User: A binder for this site on bacterial large ribosomal subunit protein bL9 faces a mixed chemical problem: aromatic rings, charged side chains and exposed backbone lie close together, and polar groups that lose their water need new partners.

Target sequence: MKVIMLQTVKKVGQQGQVLEVSEGYARNFLLPKGYAVEASKGNVKSLDEQKKSEERKKEKELEEAKKFADKITNTSLSMKAKSGEGGKLFGSVTSKDIAELLAKKGIKVDKRKIELSEPIKSLGEYELNVKLYPEINATLKVKISQ

Starting minibinder: GREARKARQRAELNYLKYLVGRETSRKIFAVERKLDLFPEDDESPEVEALHDQVGALNEAWQAFAPLYYARLRRIEAQ

Co-folded model of the target and the binder:
Amino acid sequence: MKVIMLQTVKKVGQQGQVLEVSEGYARNFLLPKGYAVEASKGNVKSLDEQKKSEERKKEKELEEAKKFADKITNTSLSMKAKSGEGGKLFGSVTSKDIAELLAKKGIKVDKRKIELSEPIKSLGEYELNVKLYPEINATLKVKISQ
Amino acid sequence: GREARKARQRAELNYLKYLVGRETSRKIFAVERKLDLFPEDDESPEVEALHDQVGALNEAWQAFAPLYYARLRRIEAQ
């Protein structure tokens, strides 16, 4: 009997695998326990289409994240801030401030995805990491001047 | 005749499949009952060996099943 594994059974099969098993094992263990379903032609075809759809969705999401990362990397932010002696800011620049500036340029990024260990307190040029997707990051250039 | 011979050959082949399947299932369930004596998260060498036995029994069935279907096709083609 062919079955589709609904979950991994150690040394027998992995989730999503189609296996030939003895009828007794399927009917008295795998099927009643919900570890597998009978592999009809419709069930196998449906599983294949679902896997293909999920793969296409992930590929599309990854490609969109790469394009967004390129957009951010090619963006340079400039902001003016009041400073005192030695270029020290009277206040500070936070990830919230940077996210708001990005939004003004039509780039919506969650402030929590902008890696900033502490607020910026001096004039200068900074390169910040932005997390967009697992394994996809962008570099954001920020210039803070008077 | 020819059809009576085919019917006898099919019956003999199907009885063999039944015996192999019954024995395979019996052996698997004997191992599964032993596995029931251990916690589900047990990873001892004894538990691993029991899982290996279930795996080997299923692999043996997966090797047998194509032979059955090939033989059945030969009987039908006579």

How do the two meet?

Model: All structures and binding effects here are computed, not measured. The binder's first helix lies against target Ser22, Gly24, Tyr25, Asn28 and Phe29. Its second helix covers target Glu20 through Ser22, touches Tyr25, and forms salt bridges to Lys10 and Lys11. Each trial modifies the running best and is compared with it.

User: Binder Asn58, on the second helix, rests against target Tyr25. What does N58Q do?

Model: It ranks lower. Glutamine keeps the amide and adds a methylene, but the variant has no reliably predicted pose, so contacts cannot explain the loss.

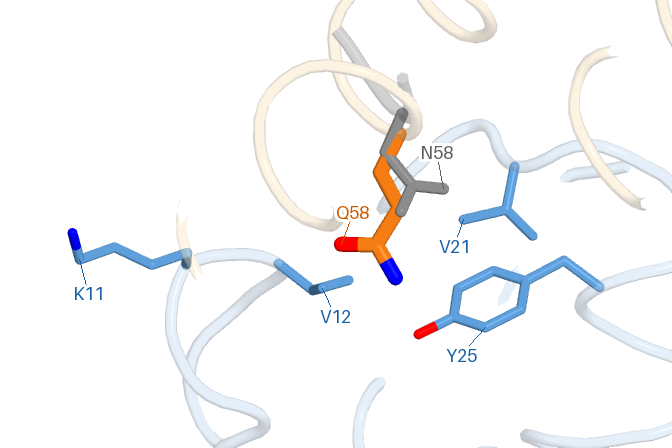
N58Q laid onto the earlier pose, with the old side chain gray, the new one orange, and target Lys11, Val12, Val21 and Tyr25 blue. In every panel, a dashed line is a polar contact in that particular model; the text follows the consensus of the predictions, so the two can differ.

User: Binder Phe29, on the first helix, touches target Gly24, Asn28 and Phe29. How does F29H fare?

Model: Predicted affinity decreases, and the binder's placement becomes uncertain. The smaller, more polar histidine probably covers this patch less well.

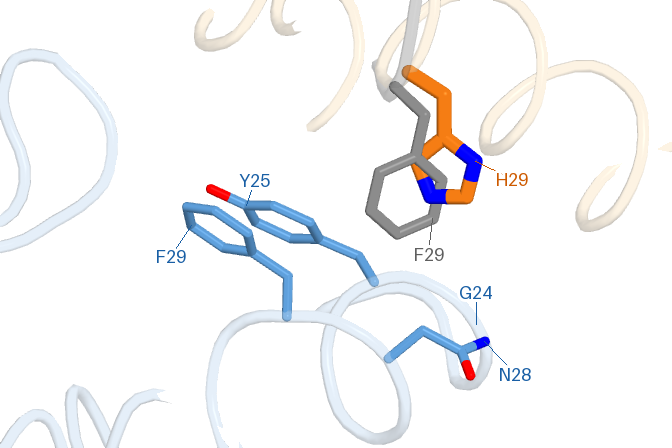
F29H laid onto the earlier pose, beside target Gly24, Tyr25, Asn28 and Phe29.

User: What about N58W, replacing the asparagine beside target Tyr25 with tryptophan?

Model: It ranks about the same, and the starting design stays. The binder adopts a different pose, with Trp58 against target Lys131, Leu132, Tyr133 and Pro134, so this says little about tryptophan at the original site.

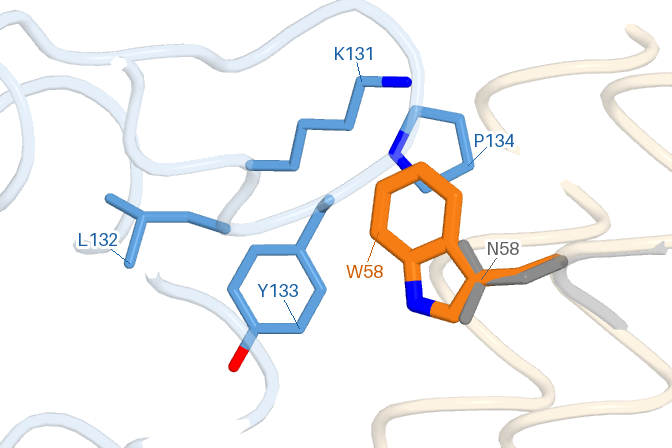
N58W with the old binder laid onto the new pose, near target Lys131, Leu132, Tyr133 and Pro134.

User: Binder Glu32, on the first helix, lies against target Phe29. What happens with E32Y?

Model: It brings a large predicted gain and becomes the running best. Tyr32 contacts target Tyr25 and Phe29 and hydrogen bonds to Tyr25. A ring probably suits this aromatic surface better than a carboxylate, which is costly to remove from water.

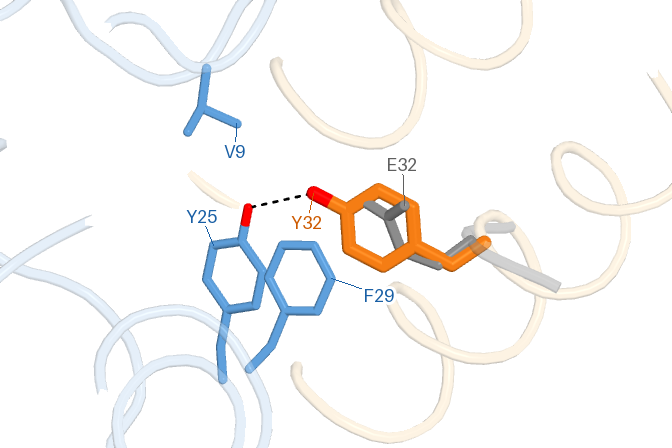
E32Y with target Val9, Tyr25 and Phe29.

User: Binder Asn58 now only grazes target Val12, Val21 and Tyr25. How does N58Q do in this setting?

Model: It ranks far lower. No dependable pose emerges, leaving the structural cause open.

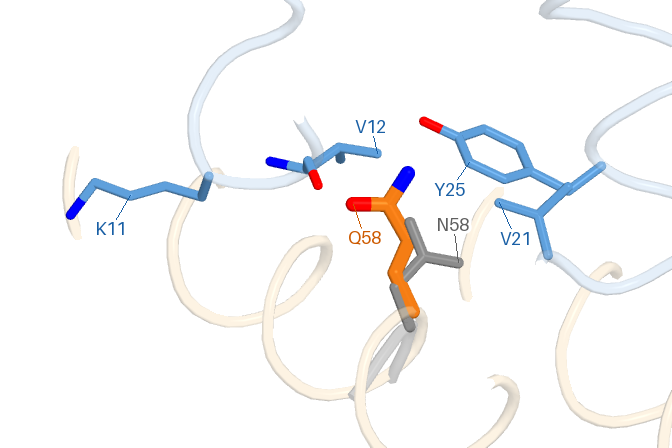
N58Q laid onto the earlier pose, near target Lys11, Val12, Val21 and Tyr25.

User: Binder Ile28, on the first helix, sits against target Tyr25. What follows from I28T?

Model: A large predicted loss. Thr28 still touches that ring, but binder Phe29 loses it, and binder Thr24 loses contact with target Ser22. Isoleucine's nonpolar bulk may support the packing around it.

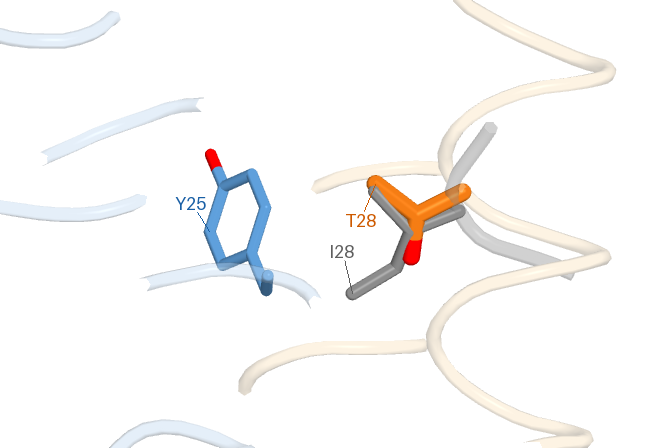
I28T with target Tyr25.

User: And N58D, at the asparagine that brushes target Val12, Val21 and Tyr25?

Model: This is expected to be a much weaker binder, and its pose is unresolved. A negative charge near the target's valines may be unfavorable, though that is only an inference.

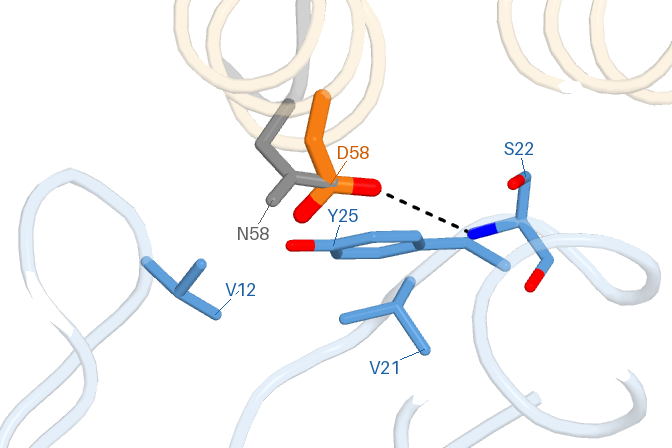
N58D with target Val12, Val21, Ser22 and Tyr25.

User: Binder Ser25, on the first helix, touches target Gly24 and hydrogen bonds to target Ser22 and the Tyr25 backbone. What does S25D do?

Model: Predicted affinity increases, and S25D joins E32Y in the running best. Asp25 keeps those contacts and adds a hydrogen bond to the target's Gly24 backbone, although binder Thr24 loses target Ser22. The carboxylate probably caps the start of the target helix, where backbone NH groups lack partners within the helix.

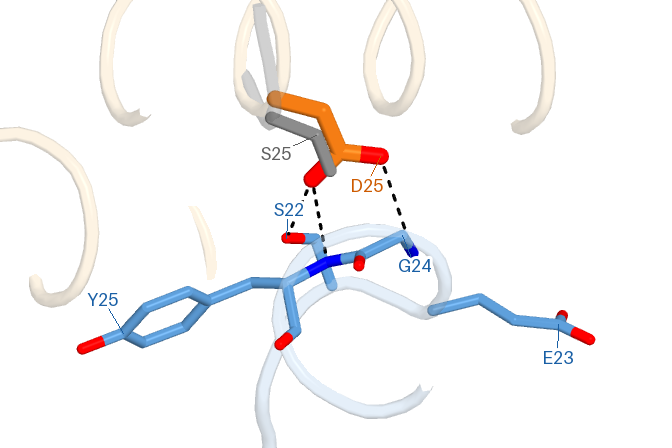
S25D with target Ser22, Glu23, Gly24 and Tyr25.

User: Binder Gln62, on the second helix, leans on target Glu20. How does Q62I compare?

Model: It ranks far lower. Ile62 still touches Glu20, so the contacts offer no clear explanation. A branched, nonpolar side chain may be a poor neighbor for that charge.

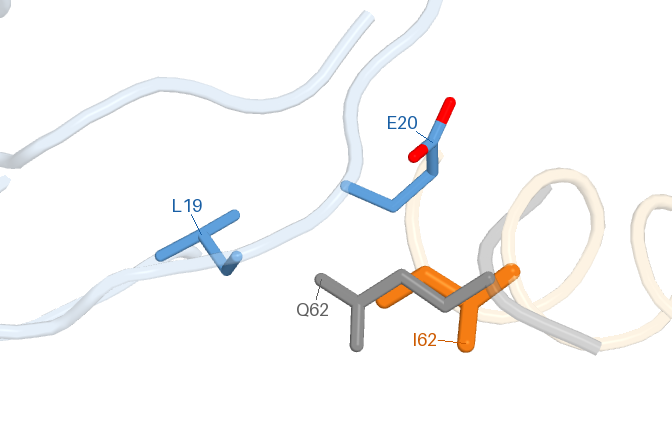
Q62I with target Leu19 and Glu20.

User: Binder Phe29 now meets target Tyr25, Asn28 and Phe29. What is the effect of F29E?

Model: A predicted loss. Glu29 makes no consistent contact with the target, plausibly because its charge favors water over the aromatic patch.

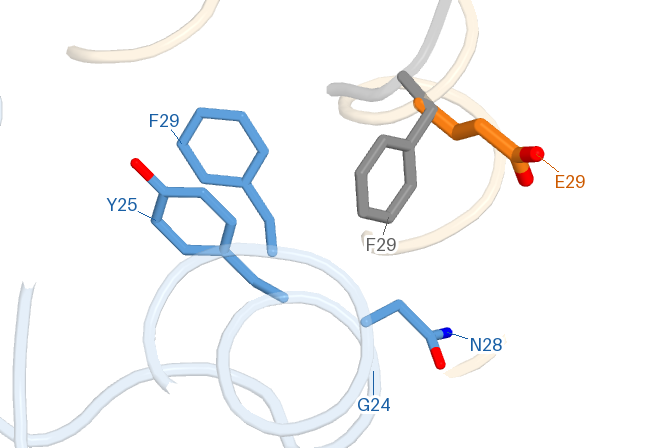
F29E with target Gly24, Tyr25, Asn28 and Phe29.

User: Starting from those same contacts, what about F29H?

Model: It ranks lower. His29 has no lasting hold on the target either. A ring alone seems insufficient, which suggests that phenylalanine's size and nonpolar surface matter.

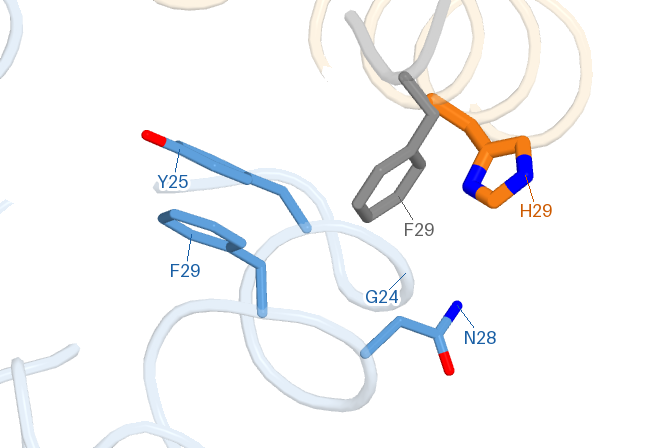
F29H with target Gly24, Tyr25, Asn28 and Phe29.

User: On the second helix, binder His51 touches target Lys10, and binder Gln62 touches target Glu20. What do H51D and Q62H do together?

Model: Predicted affinity decreases. Asp51 forms a salt bridge to Lys10 and binder Asn58 settles against target Tyr25, but His62 hardly reaches Glu20. That fading contact may outweigh the new bridge, though neither substitution is tested alone.

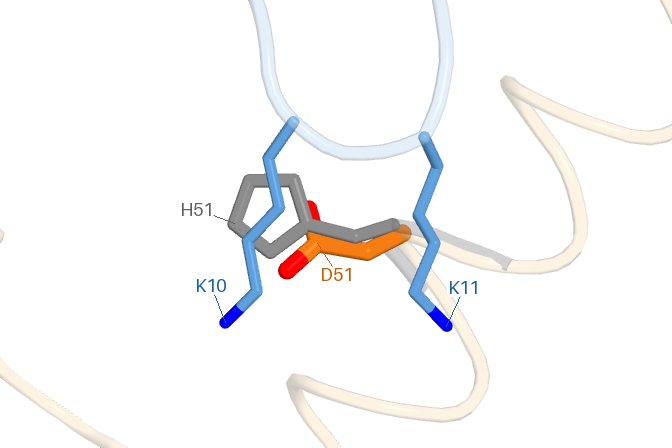
H51D with target Lys10 and Lys11.

User: Binder Ile28 contacts target Tyr25, while Val54, on the binder's second helix, skims target Val12 and Tyr25. How about I28V with V54A?

Model: The pair gives a large predicted loss. Val28 still meets Tyr25, Ala54 only brushes Val12, and binder Phe29 loses Tyr25, as it does with I28T. Trimming both side chains probably loosens the packing around that ring, but their shares cannot be separated.

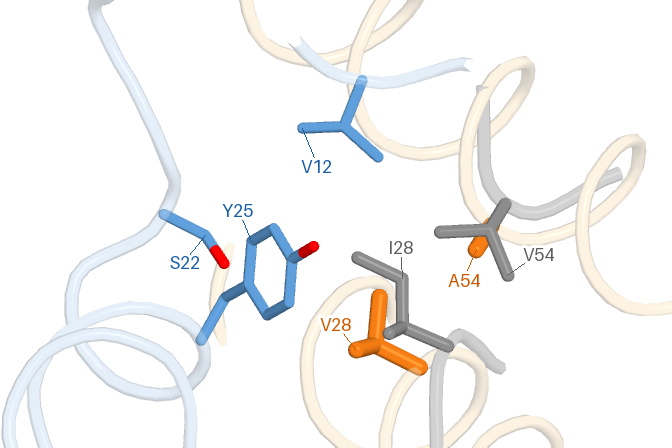
I28V and V54A with target Val12, Ser22 and Tyr25.

User: Binder Asp25 hydrogen bonds to target Ser22 and the backbone of Gly24 and Tyr25. What does D25E change?

Model: It is expected to be a weaker binder. Glu25 still touches Gly24 but trades those hydrogen bonds for one to target Asn28, and binder Phe29 loses target Tyr25. The charge is unchanged, so the longer side chain probably overshoots the start of the helix.

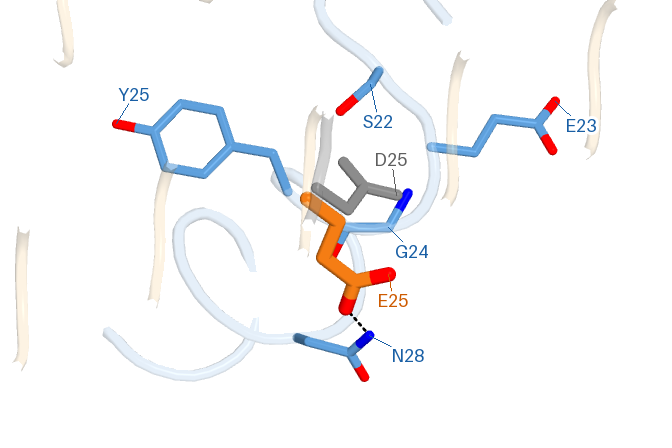
D25E with target Ser22, Gly24, Tyr25 and Asn28.

User: Binder Asp25 bonds to the start of that target helix, and Tyr69, on the binder's second helix, hydrogen bonds to target Glu20. What comes of D25L with Y69T?

Model: The variant ranks far lower and cannot be placed reliably. Leucine's side chain cannot accept hydrogen bonds, and threonine may be too short to reach Glu20. Either or both could be responsible.

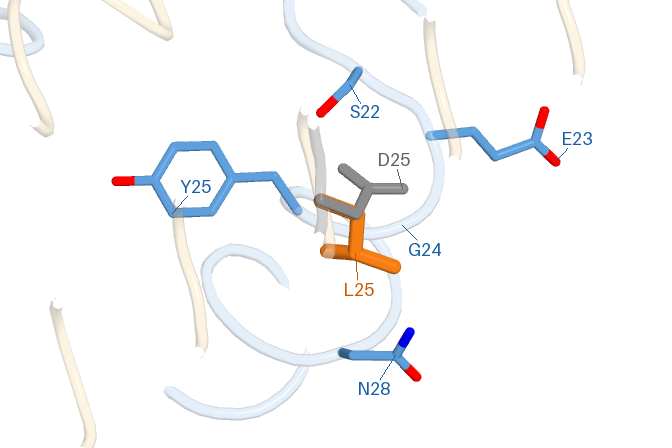
D25L laid onto the earlier pose, near target Ser22, Gly24, Tyr25 and Asn28.

User: Binder Tyr32 lies across target Tyr25 and Phe29 and hydrogen bonds to Tyr25. Where does Y32H land?

Model: It ranks lower. His32 keeps the hydrogen bond and the contact with target Phe29 but no longer nestles against Tyr25, which binder Asn58 now touches. Since the hydrogen bond survives, tyrosine's advantage probably comes from its broader ring.

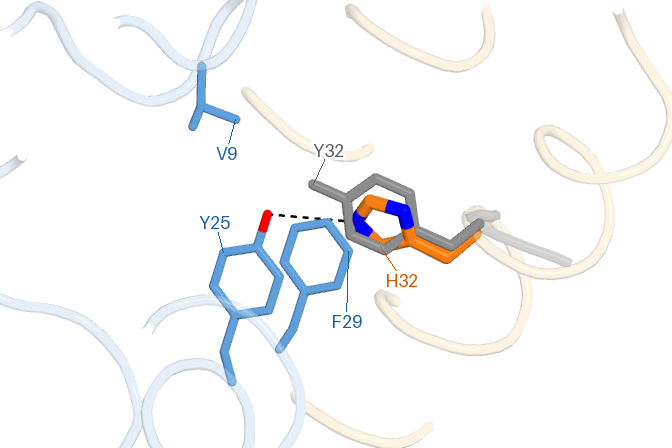
Y32H with target Val9, Tyr25 and Phe29.

User: Binder Asp25 engages target Ser22, Gly24 and Tyr25, and Ala65, on the binder's second helix, touches target Glu20. What about D25N together with A65R?

Model: Predicted affinity decreases sharply, and no pose is trustworthy. Asparagine has aspartate's shape without its charge, while arginine may crowd a spot that fits alanine. This trial cannot distinguish those possibilities.

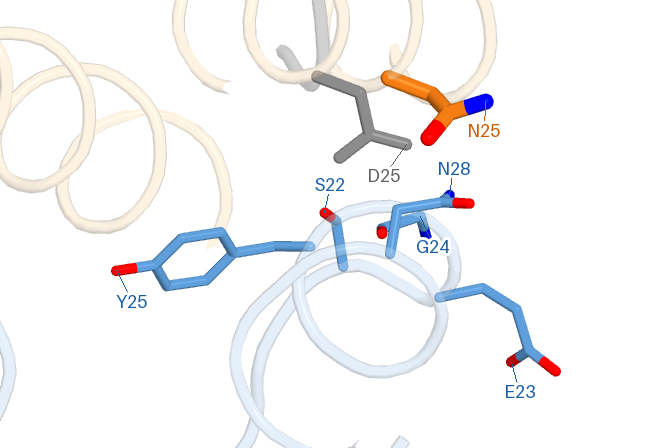
D25N with target Ser22, Gly24, Tyr25 and Asn28.

User: Binder Asn58 lightly touches target Val12, Glu20, Val21 and Tyr25, while Pro66, farther along the binder's second helix, has no regular partner on the target. What do N58Q and P66A do together?

Model: They give a predicted gain, and both enter the running best. Gln58 hydrogen bonds to the backbone of target Glu20 and rests on Val21, and binder Phe29 picks up target Gly24. Ala66, like the proline, makes no lasting contact.

N58Q alone ranks lower in two earlier designs, so its effect seems to depend on its surroundings. Proline disrupts helices, and replacing it may let this one present glutamine to the target strand. However, those earlier designs also lack Asp25, and P66A is never tested alone, so neither substitution can take the credit.

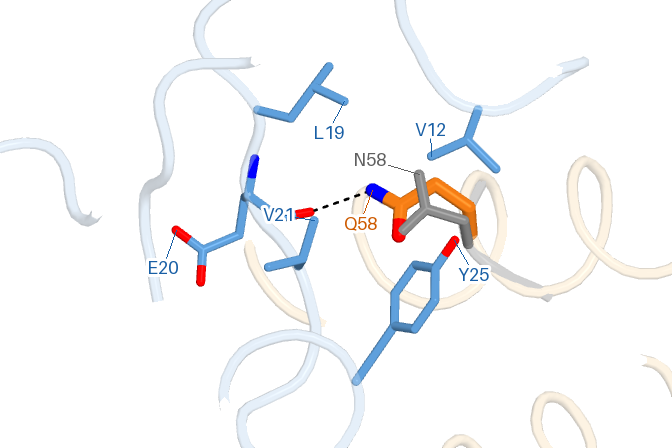
N58Q with target Val12, Leu19, Glu20, Val21 and Tyr25.

User: Which design ranks highest overall?

Model: The one carrying S25D, E32Y, N58Q and P66A. It is expected to be a much stronger binder than the starting design, and its interface is predicted with confidence.

Final sequence: GREARKARQRAELNYLKYLVGRETDRKIFAVYRKLDLFPEDDESPEVEALHDQVGALQEAWQAFAALYYARLRRIEAQ

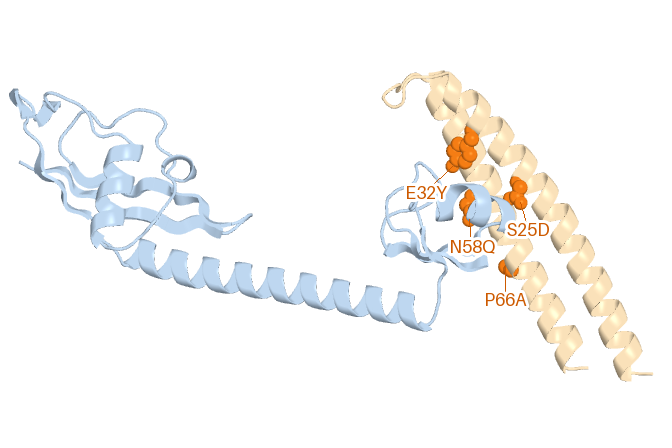
The whole final complex, with the target pale blue, the binder pale orange, and the side chains that differ from the start as orange spheres.

User: What does this target want from a binder?

Model: On the binder's first helix, the predictions favor a short hydrogen bond acceptor at position 25, with aspartate the best of those tried against target Ser22 and the Gly24 and Tyr25 backbone. Around target Tyr25 and Phe29, they favor ample nonpolar surface: isoleucine at binder position 28, phenylalanine at 29 and tyrosine at 32. They argue against lengthening Asp25, shrinking Ile28 to threonine, or placing histidine or glutamate at 29 or 32.

On the second helix, they favor glutamine at 58 reaching the target's Glu20 backbone, but only in the design that also has Ala66 and Asp25. Glutamine is preferred at 62 as well, while aspartate at 58 and isoleucine at 62 bring large predicted losses. Binder Ala65 touches target Glu20, Trp61 covers target Glu20 through Ser22, and binder Glu48, His51 and Asp52 meet target Lys10 and Lys11. These complete the modelled interface, though no trial isolates their contributions.